# Fitting a helical minibinder to RpfG

An arginine on a helix of RpfG, the bacterial cyclic di-GMP phosphodiesterase response regulator, offers a binder both a positive charge and a long stem to lean against. Beside it stretches a largely hydrophobic surface.

The target sequence is: MKAATLYESSVSSFKKVFNNPNPEQIEEIKKILKPLFKHIVENTILLHDLLSITEHDFSTYVHSVNVGIMATSLAINFSKSYEYIEMDELERQCYGFFLHDIGKAKVPIEILRKEGALNDEEWTIMKKHPEWGYTILMETGHLTDEAAYISMQHHERPDGTGYPFGLSDIHPCARICTIADIFDALELMKKEISTEFDNCLINTFITMLGPKNSPAYIEH

The starting binder, 65 residues forming two helices, is: MKTLDEIIDKIFKIDAEFQELLDKAEKYVKENGLSEEYLEELKKEILEEYIEKHEDLFEELMEFL

Folding the sequences together gives this model.
């Protein structure tokens, strides 16, 4: 199956799961993602070739697939270096990369698609998506606990300034997911760079990169 | 040659520096009574530097992949 077809099918299927994130939809998306995971593992698709066909835009569906591809590639290379995870278990963890933002299914669309900076109230709502994603993934019963931890912790930062809990000891899979998150944001910024950055676009990117915790969620 | 862990740690350090610079810019503008327009210009410069610093590190990261 061509890489472009796998990518397009994966992005299309994320629309359905974000509209109704139930166990049946999560099992269906795993079936669609399995061939993509196989191609990444077997190196039958070079990561650069797969990234050359990715579209970088503000779509949550595109973002989810892009992060999943990049984070899976990182996790496989990290596993090879340290040799401490079986490949079938790694596959089950990697579905968590693709599903890391599933909690955004519960974010009101006017907040999710807002251009520019979120106000404090909107930001309080947005900061709940890691916990909402954790709950959705734990309820499925067909993923590893690590997949749910990826959703919970992918906005935590090693210096303790992240959210939702301000953890400094972050699960290795969540660290990898964060790096892939930053990579996708960087590629989007590079694509959207024109002769001029406007203030709306600047604030949108700052929001994407993990803005300040609200006082209600900070534990120092 | 850098390890994968070393590259990831540096990416996190640049991310932390970016957030600190944003906080300092907001504090500086507030304390000196400067305009929102001035703050937005500072944010633009900070974001441009963030992109530049990360681009080099992600080029290194891609060599592992």
């Amino acid at each position: 199956m061509k890489a472009a077809t796998l990518y397009e099918s994966s992005v299309s299927s994320f629309k359905k799961v974000f509209n109704n994130p139930n166990p049946e939809q999560i099992e269906e998306i795993k079936k669609i993602l399995k061939p993509l995971f196989k191609h990444i593992v077997e190196n039958t698709i070079l990561l650069h070739d797969l990234l050359s066909i990715t579209e970088h835009d503000f779509s949550t569906y595109v973002h989810s697939v892009n992060v999943g591809i990049m984070a899976t590639s990182l996790a496989i290379n990290f596993s090879k270096s340290y040799e401490y995870i079986e490949m079938d278990e790694l596959e089950r963890q990697c579905y968590g990369f693709f599903l890391h933002d599933i909690g955004k299914a519960k974010v009101p669309i006017e907040i999710l698609r807002k251009e520019g900076a979120l106000n404090d109230e909107e930001w309080t709502i947005m900061k709940k998506h890691p916990e909402w994603g954790y709950t959705i993934l734990m309820e499925t019963g067909h993923l590893t606990d690590e997949a749910a931890y990826i959703s919970m912790q992918h906005h935590e930062r090693p210096d303790g300034t992240g959210y939702p809990f301000g953890l400094s000891d972050i699960h290795p899979c969540a660290r990898i997911c964060t790096i892939a998150d930053i990579f996708d944001a960087l590629e989007l910024m590079k694509k959207e760079i024109s002769t001029e950055f406007d203030n709306c676009l600047i604030n949108t990117f700052i929001t994407m990169l993990g803005p300040k915790n609200s006082p209600a969620y900070i534990e120092h | 040659m850098k390890t994968l862990d070393e590259i990831i740690d540096k990416i996190f350090k640049i991310d932390a520096e970016f957030q600190e610079l944003l906080d300092k810019a907001e504090k500086y503008v507030k304390e000196n009574g400067l305009s929102e327009e001035y703050l937005e210009e500072l944010k633009k410069e900070i974001l441009e530097e963030y992109i530049e610093k990360h681009e080099d590190l992600f080029e290194e990261l891609m060599e592992f992949l």

All structures and binding effects here are computed by a predictive model rather than measured. Each round makes substitutions in the parent sequence, meaning the best binder so far.

## The arginine patch and charged contacts

What happens when the binder takes F12Y/K43A? Predicted affinity is essentially unchanged, and neither substitution is kept. Binder F12 lies against target R157, P158, R175, T178 and I179, and tyrosine retains all but I179, suggesting room for a hydroxyl on the ring. On helix 2, A43 gives up the lysine's hydrogen bond to target N203 and touches I202 instead of I206.

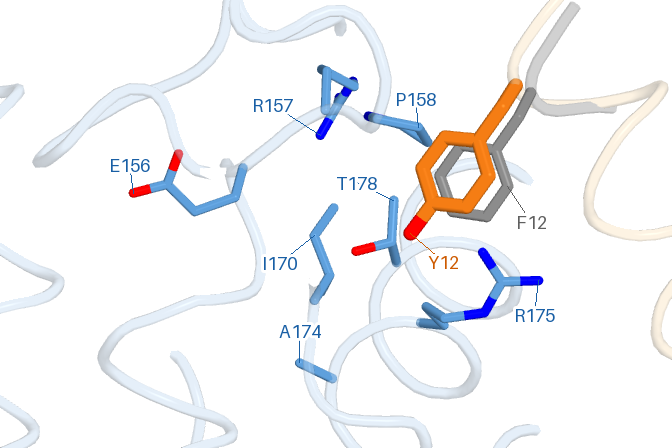
F12Y, with the old side chain gray, the new one orange and target residues, including R157, P158 and R175, blue. These views use one predicted model apiece and draw its polar contacts as dashes; a bond that most other predictions lack is treated as absent in the text.

How does D9I/E55W fare? It is predicted to weaken binding greatly, so the parent sequence stands. Binder D9 on helix 1 forms a salt bridge with target R175, as does binder E55 on helix 2 with target K190. Hydrophobic replacements cannot pair with those charges, but the variant has no reliable placement, and neither substitution can be blamed individually.

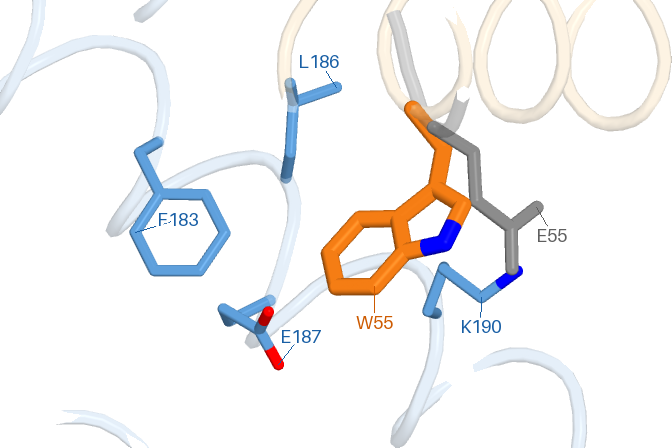
E55W beside target F183, L186, E187 and K190.

What about L22V/E55R? Predicted affinity is again far lower, and the pair is dropped. Valine shortens binder L22, which rests on target I206, while arginine puts a positive charge opposite target K190. Losing that salt bridge could explain both rounds involving E55, although each includes another substitution and neither yields a trustworthy complex.

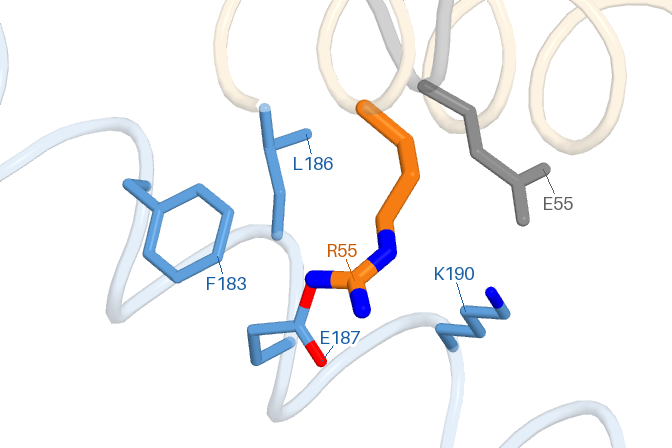
E55R with target L186, E187 and K190 nearby.

## Helix 2 and the binder's tail

What do the two valines of K43V/F58V do? They are predicted to weaken binding and are discarded. Binder F58 spans target I179, I182, F183 and L186, whereas valine reaches only F183. Binder V43 shifts to target I202, much as alanine did without evident cost, so suspicion falls on the missing ring.

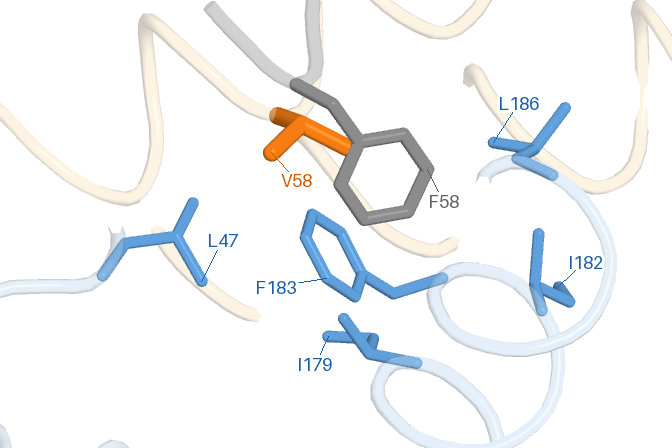
F58V facing target I179, I182, F183 and L186.

Does A16T/L65M make a difference? Hardly any is predicted, and the parent sequence stays. On helix 1, T16 turns a glancing contact with target D159 into a hydrogen bond. At the binder's tail, M65 holds target L47, M70, S73 and L74 but lets go of N77. The new hydrogen bond may earn little because its partners could otherwise bond to water.

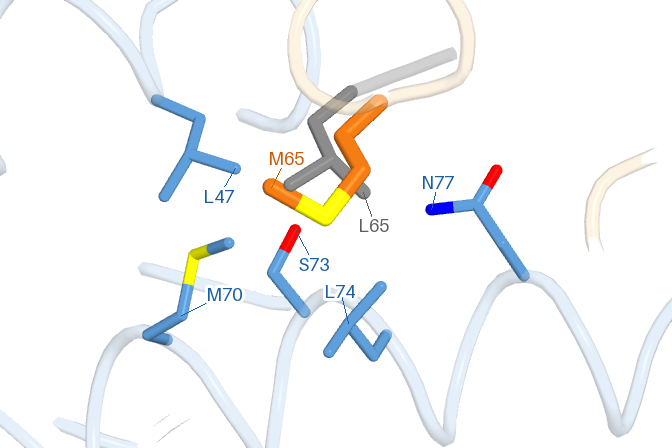
L65M among target L47, M70, S73, L74 and N77.

How does Y50F/F64H compare? Predicted affinity is lower, so it is set aside. Binder F50 keeps the tyrosine's contact with target L209 and adds F205. Binder F64 only brushes target N77, whereas H64 hydrogen-bonds to it through the backbone. Binder E40 loses its hydrogen bond to target N203, but that also happens in neutral rounds, leaving the decline unexplained.

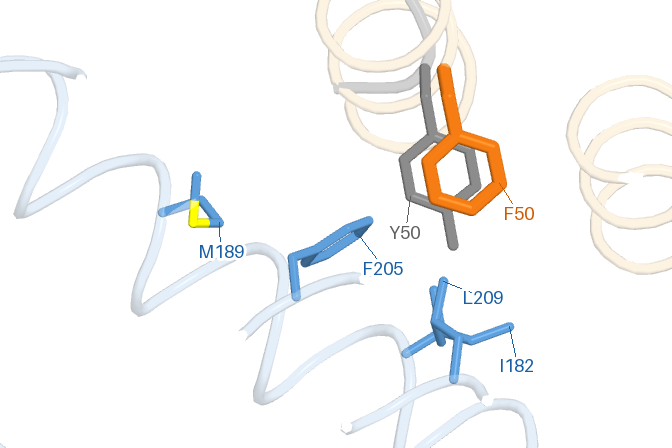
Y50F near target I182, M189, F205 and L209.

What follows from E26D/E48M? Modelled binding stays about level, and neither is adopted. Binder position 26 makes no lasting target contact with either acid. Binder M48 settles against target F197, which the glutamate only grazed. Elsewhere, hydrogen bonds to target G210 and N203 disappear while one to N199 forms, so gains and losses may cancel.

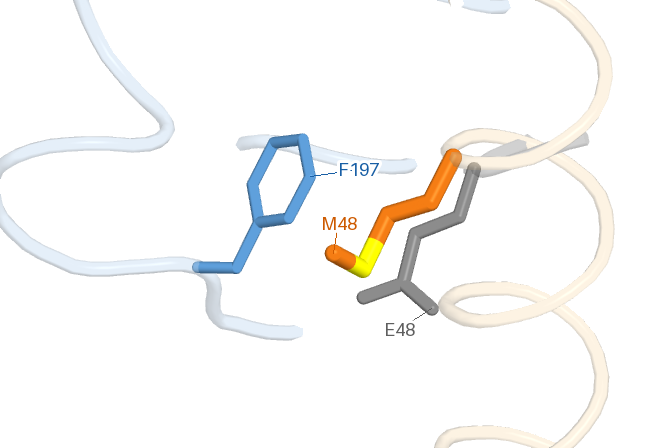
E48M next to target F197.

What does K43N do alone? It leaves predicted affinity much the same and is not retained. The shorter asparagine hydrogen-bonds to target N199 instead of N203 and touches I202 instead of I206. Along with the alanine result, this suggests that the lysine's particular contacts are dispensable.

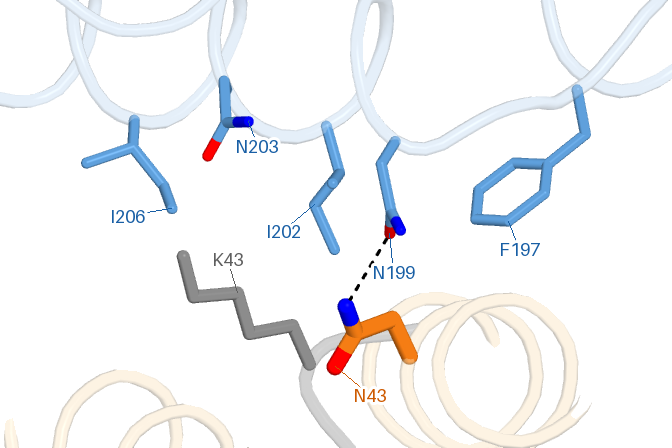
K43N alongside target N199, I202, N203 and I206.

And L65M by itself? No appreciable change in binding is predicted, so leucine remains. Methionine again covers target L47, M70, S73 and L74 without the leucine's contact with N77. These similarly sized hydrophobic side chains appear interchangeable here.

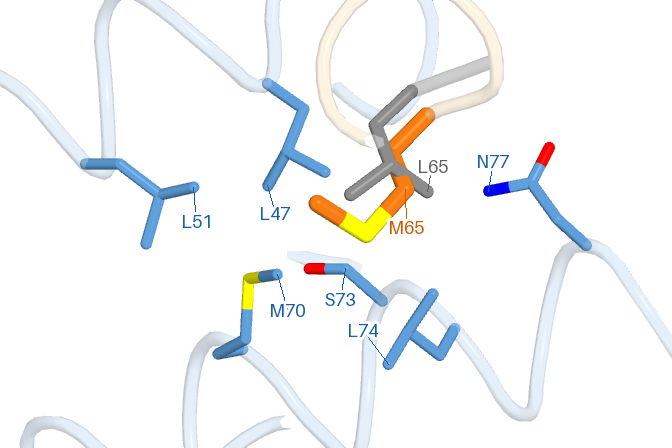
L65M against target L47, L51, M70, S73, L74 and N77.

## The nonpolar faces of both helices

What is the effect of F12R? Predicted affinity falls sharply, and the substitution is rejected. No dependable bound arrangement emerges, so the explanation must come from the parent sequence, whose ring lies against target R157 and R175. Another arginine would probably bring charge repulsion while removing a flat packing surface.

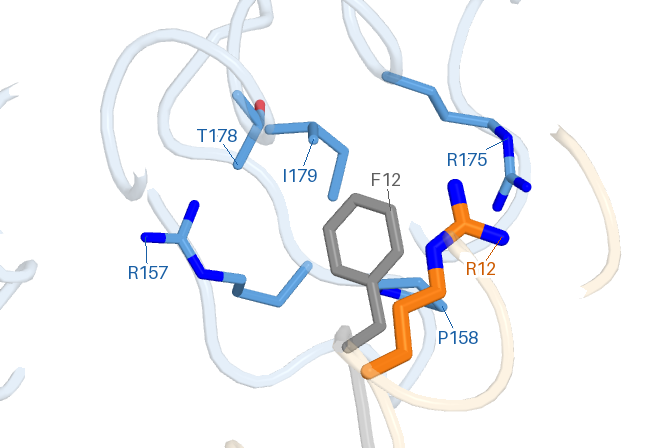
F12R overlaid on the parent's pose, with target R157, P158, R175, T178 and I179.

How does the binder respond to E26R/I51F? The pair is predicted to weaken binding severely and goes no further. Binder I51 nestles against target L186 and M189, while binder E26 has no steady partner. Crowding by the larger ring is plausible, but the variant's placement is uncertain and the charge reversal could also contribute.

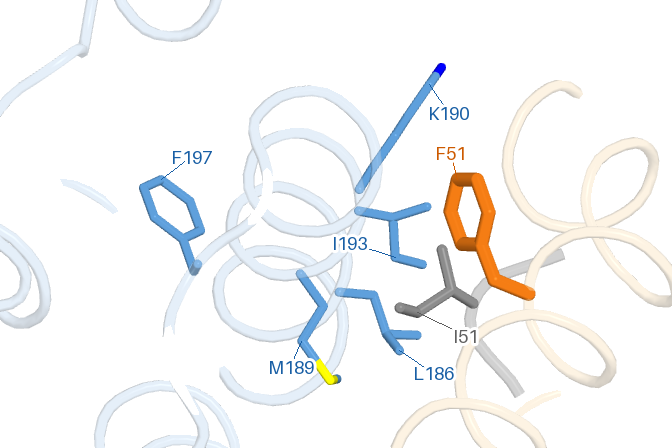
I51F amid target L186, M189, K190, I193 and F197.

Where does L61A lead? To much lower predicted affinity, so the parent sequence is kept. Near the end of helix 2, binder L61 lies on target M70 and L74. The variant cannot be placed with confidence, but alanine's methyl group is presumably too short to cover this greasy patch.

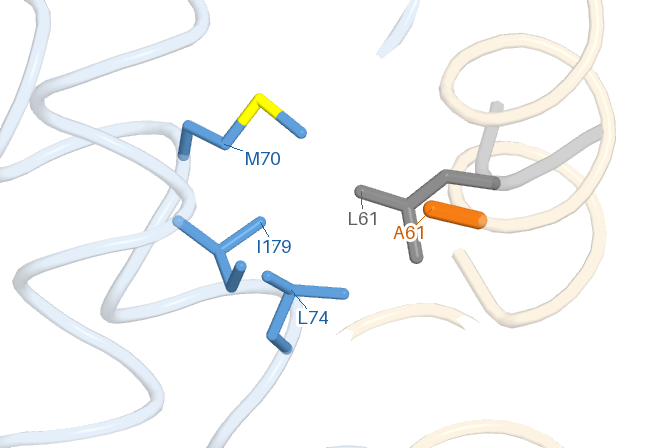
L61A opposite target M70, L74 and I179.

What comes of combining F12I/Y50F? Binding is predicted to be far weaker, with no credible pose, and both are dropped. Branched isoleucine may be unable to mimic the flat ring against the target's arginines, as tyrosine apparently can. However, Y50F, beside target L209, has already appeared in a losing pair and may share responsibility.

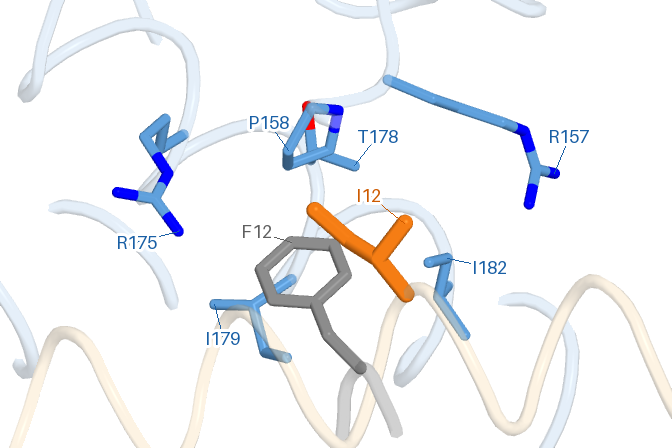
F12I surrounded by target R157, P158, R175, T178 and I179.

How does F58L perform? It is predicted to weaken binding, and phenylalanine stays. Leucine retains target F183 and L186 but misses I179 and I182. Valine lost those same contacts, which supports the inference that this broad hydrophobic surface needs the reach of a ring.

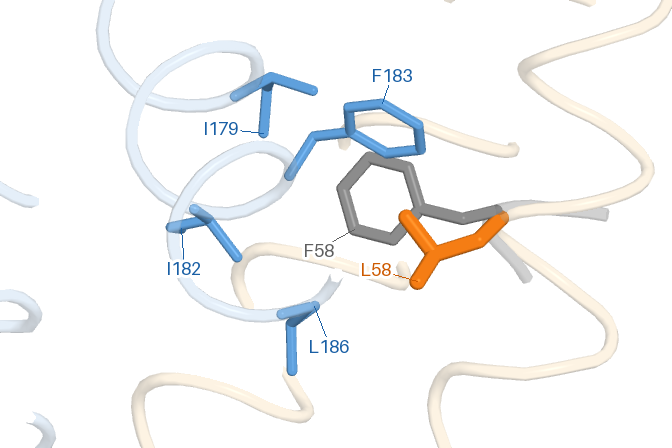
F58L beside target I179, I182, F183 and L186.

## Around target L186 and the K212 loop

What results from H54S? It is predicted to strengthen binding greatly, and the variant becomes the parent sequence. On helix 2, binder H54 presses against target L186, which serine scarcely reaches. Binder I51 also leaves that leucine, while on helix 1, D5 gains a salt bridge to target R175, and binder L4 and I8 pick up target N77 and F78, respectively. Removing a bulky polar ring may let the whole binder seat better, though the local contacts alone do not explain the gain.

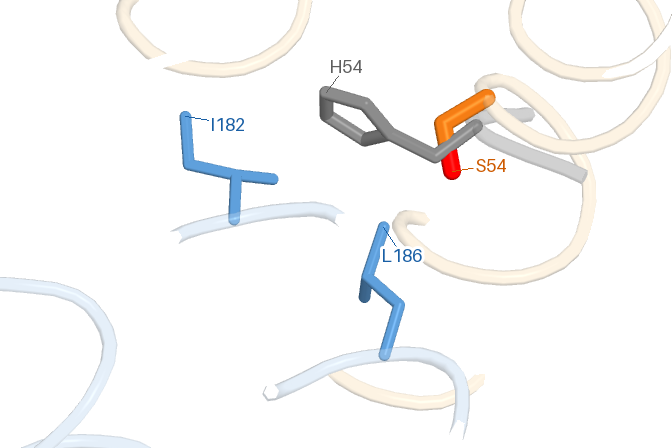
H54S near target I182 and L186.

With S54 in place, what does D15E/Q19F do? Predicted affinity is higher, and both helix 1 substitutions are carried forward. The longer E15 keeps the aspartate's salt bridge to target R157, lies along that arginine and also pairs with target K212. Binder Q19 had touched target P211 and K212 and hydrogen-bonded to the backbone of G210 and K212. Phenylalanine instead rests on target I206, L209 and K212. Extra charge pairing and hydrophobic burial could both help, but this round cannot separate them.

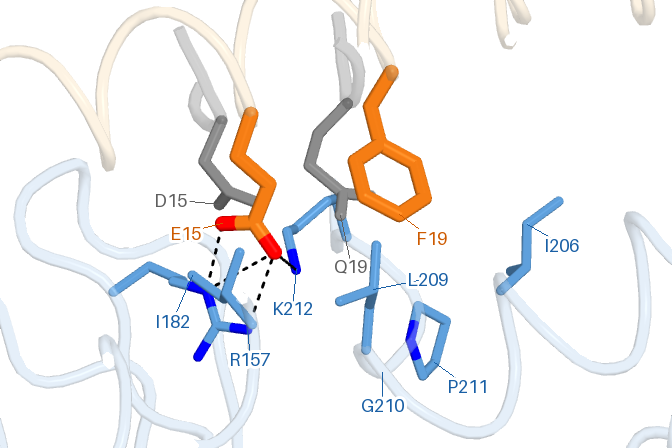
D15E/Q19F with target R157, I206, L209 and K212.

## What RpfG wants from a binder

The best design overall carries D15E/Q19F/H54S, and its predicted affinity is far above that of the start.

Its sequence is: MKTLDEIIDKIFKIEAEFFELLDKAEKYVKENGLSEEYLEELKKEILEEYIEKSEDLFEELMEFL

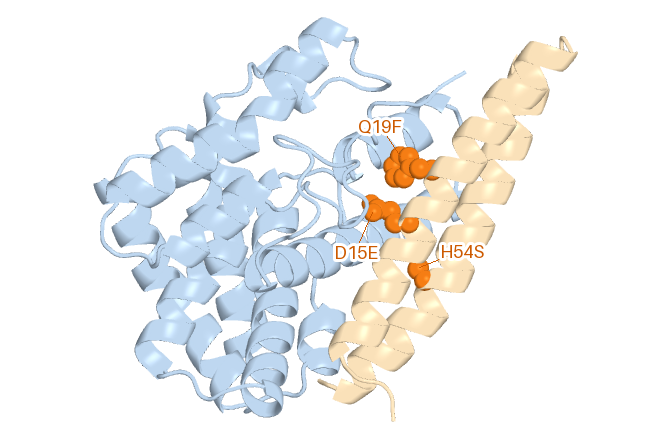
The final complex, with the target pale blue, the binder pale orange and the D15E/Q19F/H54S side chains as orange spheres.

The predictions favor a hydrophobic face shared between the binder's helices: an aromatic ring at position 12 against target R157 and R175, phenylalanine at 58 over target I179 and F183, and leucine at 61 on target L74. At binder position 54, small serine is strongly preferred to histidine.

On evidence from paired substitutions only, they also favor glutamate at binder position 15 between target R157 and K212, with phenylalanine at 19 on target I206 and L209. Similarly tentative evidence supports keeping binder D9 and E55 opposite target R175 and K190, and preserving binder L22, Y50 and I51.

Binder position 43 looks flexible, and 65 accepts leucine or methionine. The predictions argue against arginine at 12, smaller side chains at 58 or 61 and, less certainly, removing the acids that face the target's positive charges.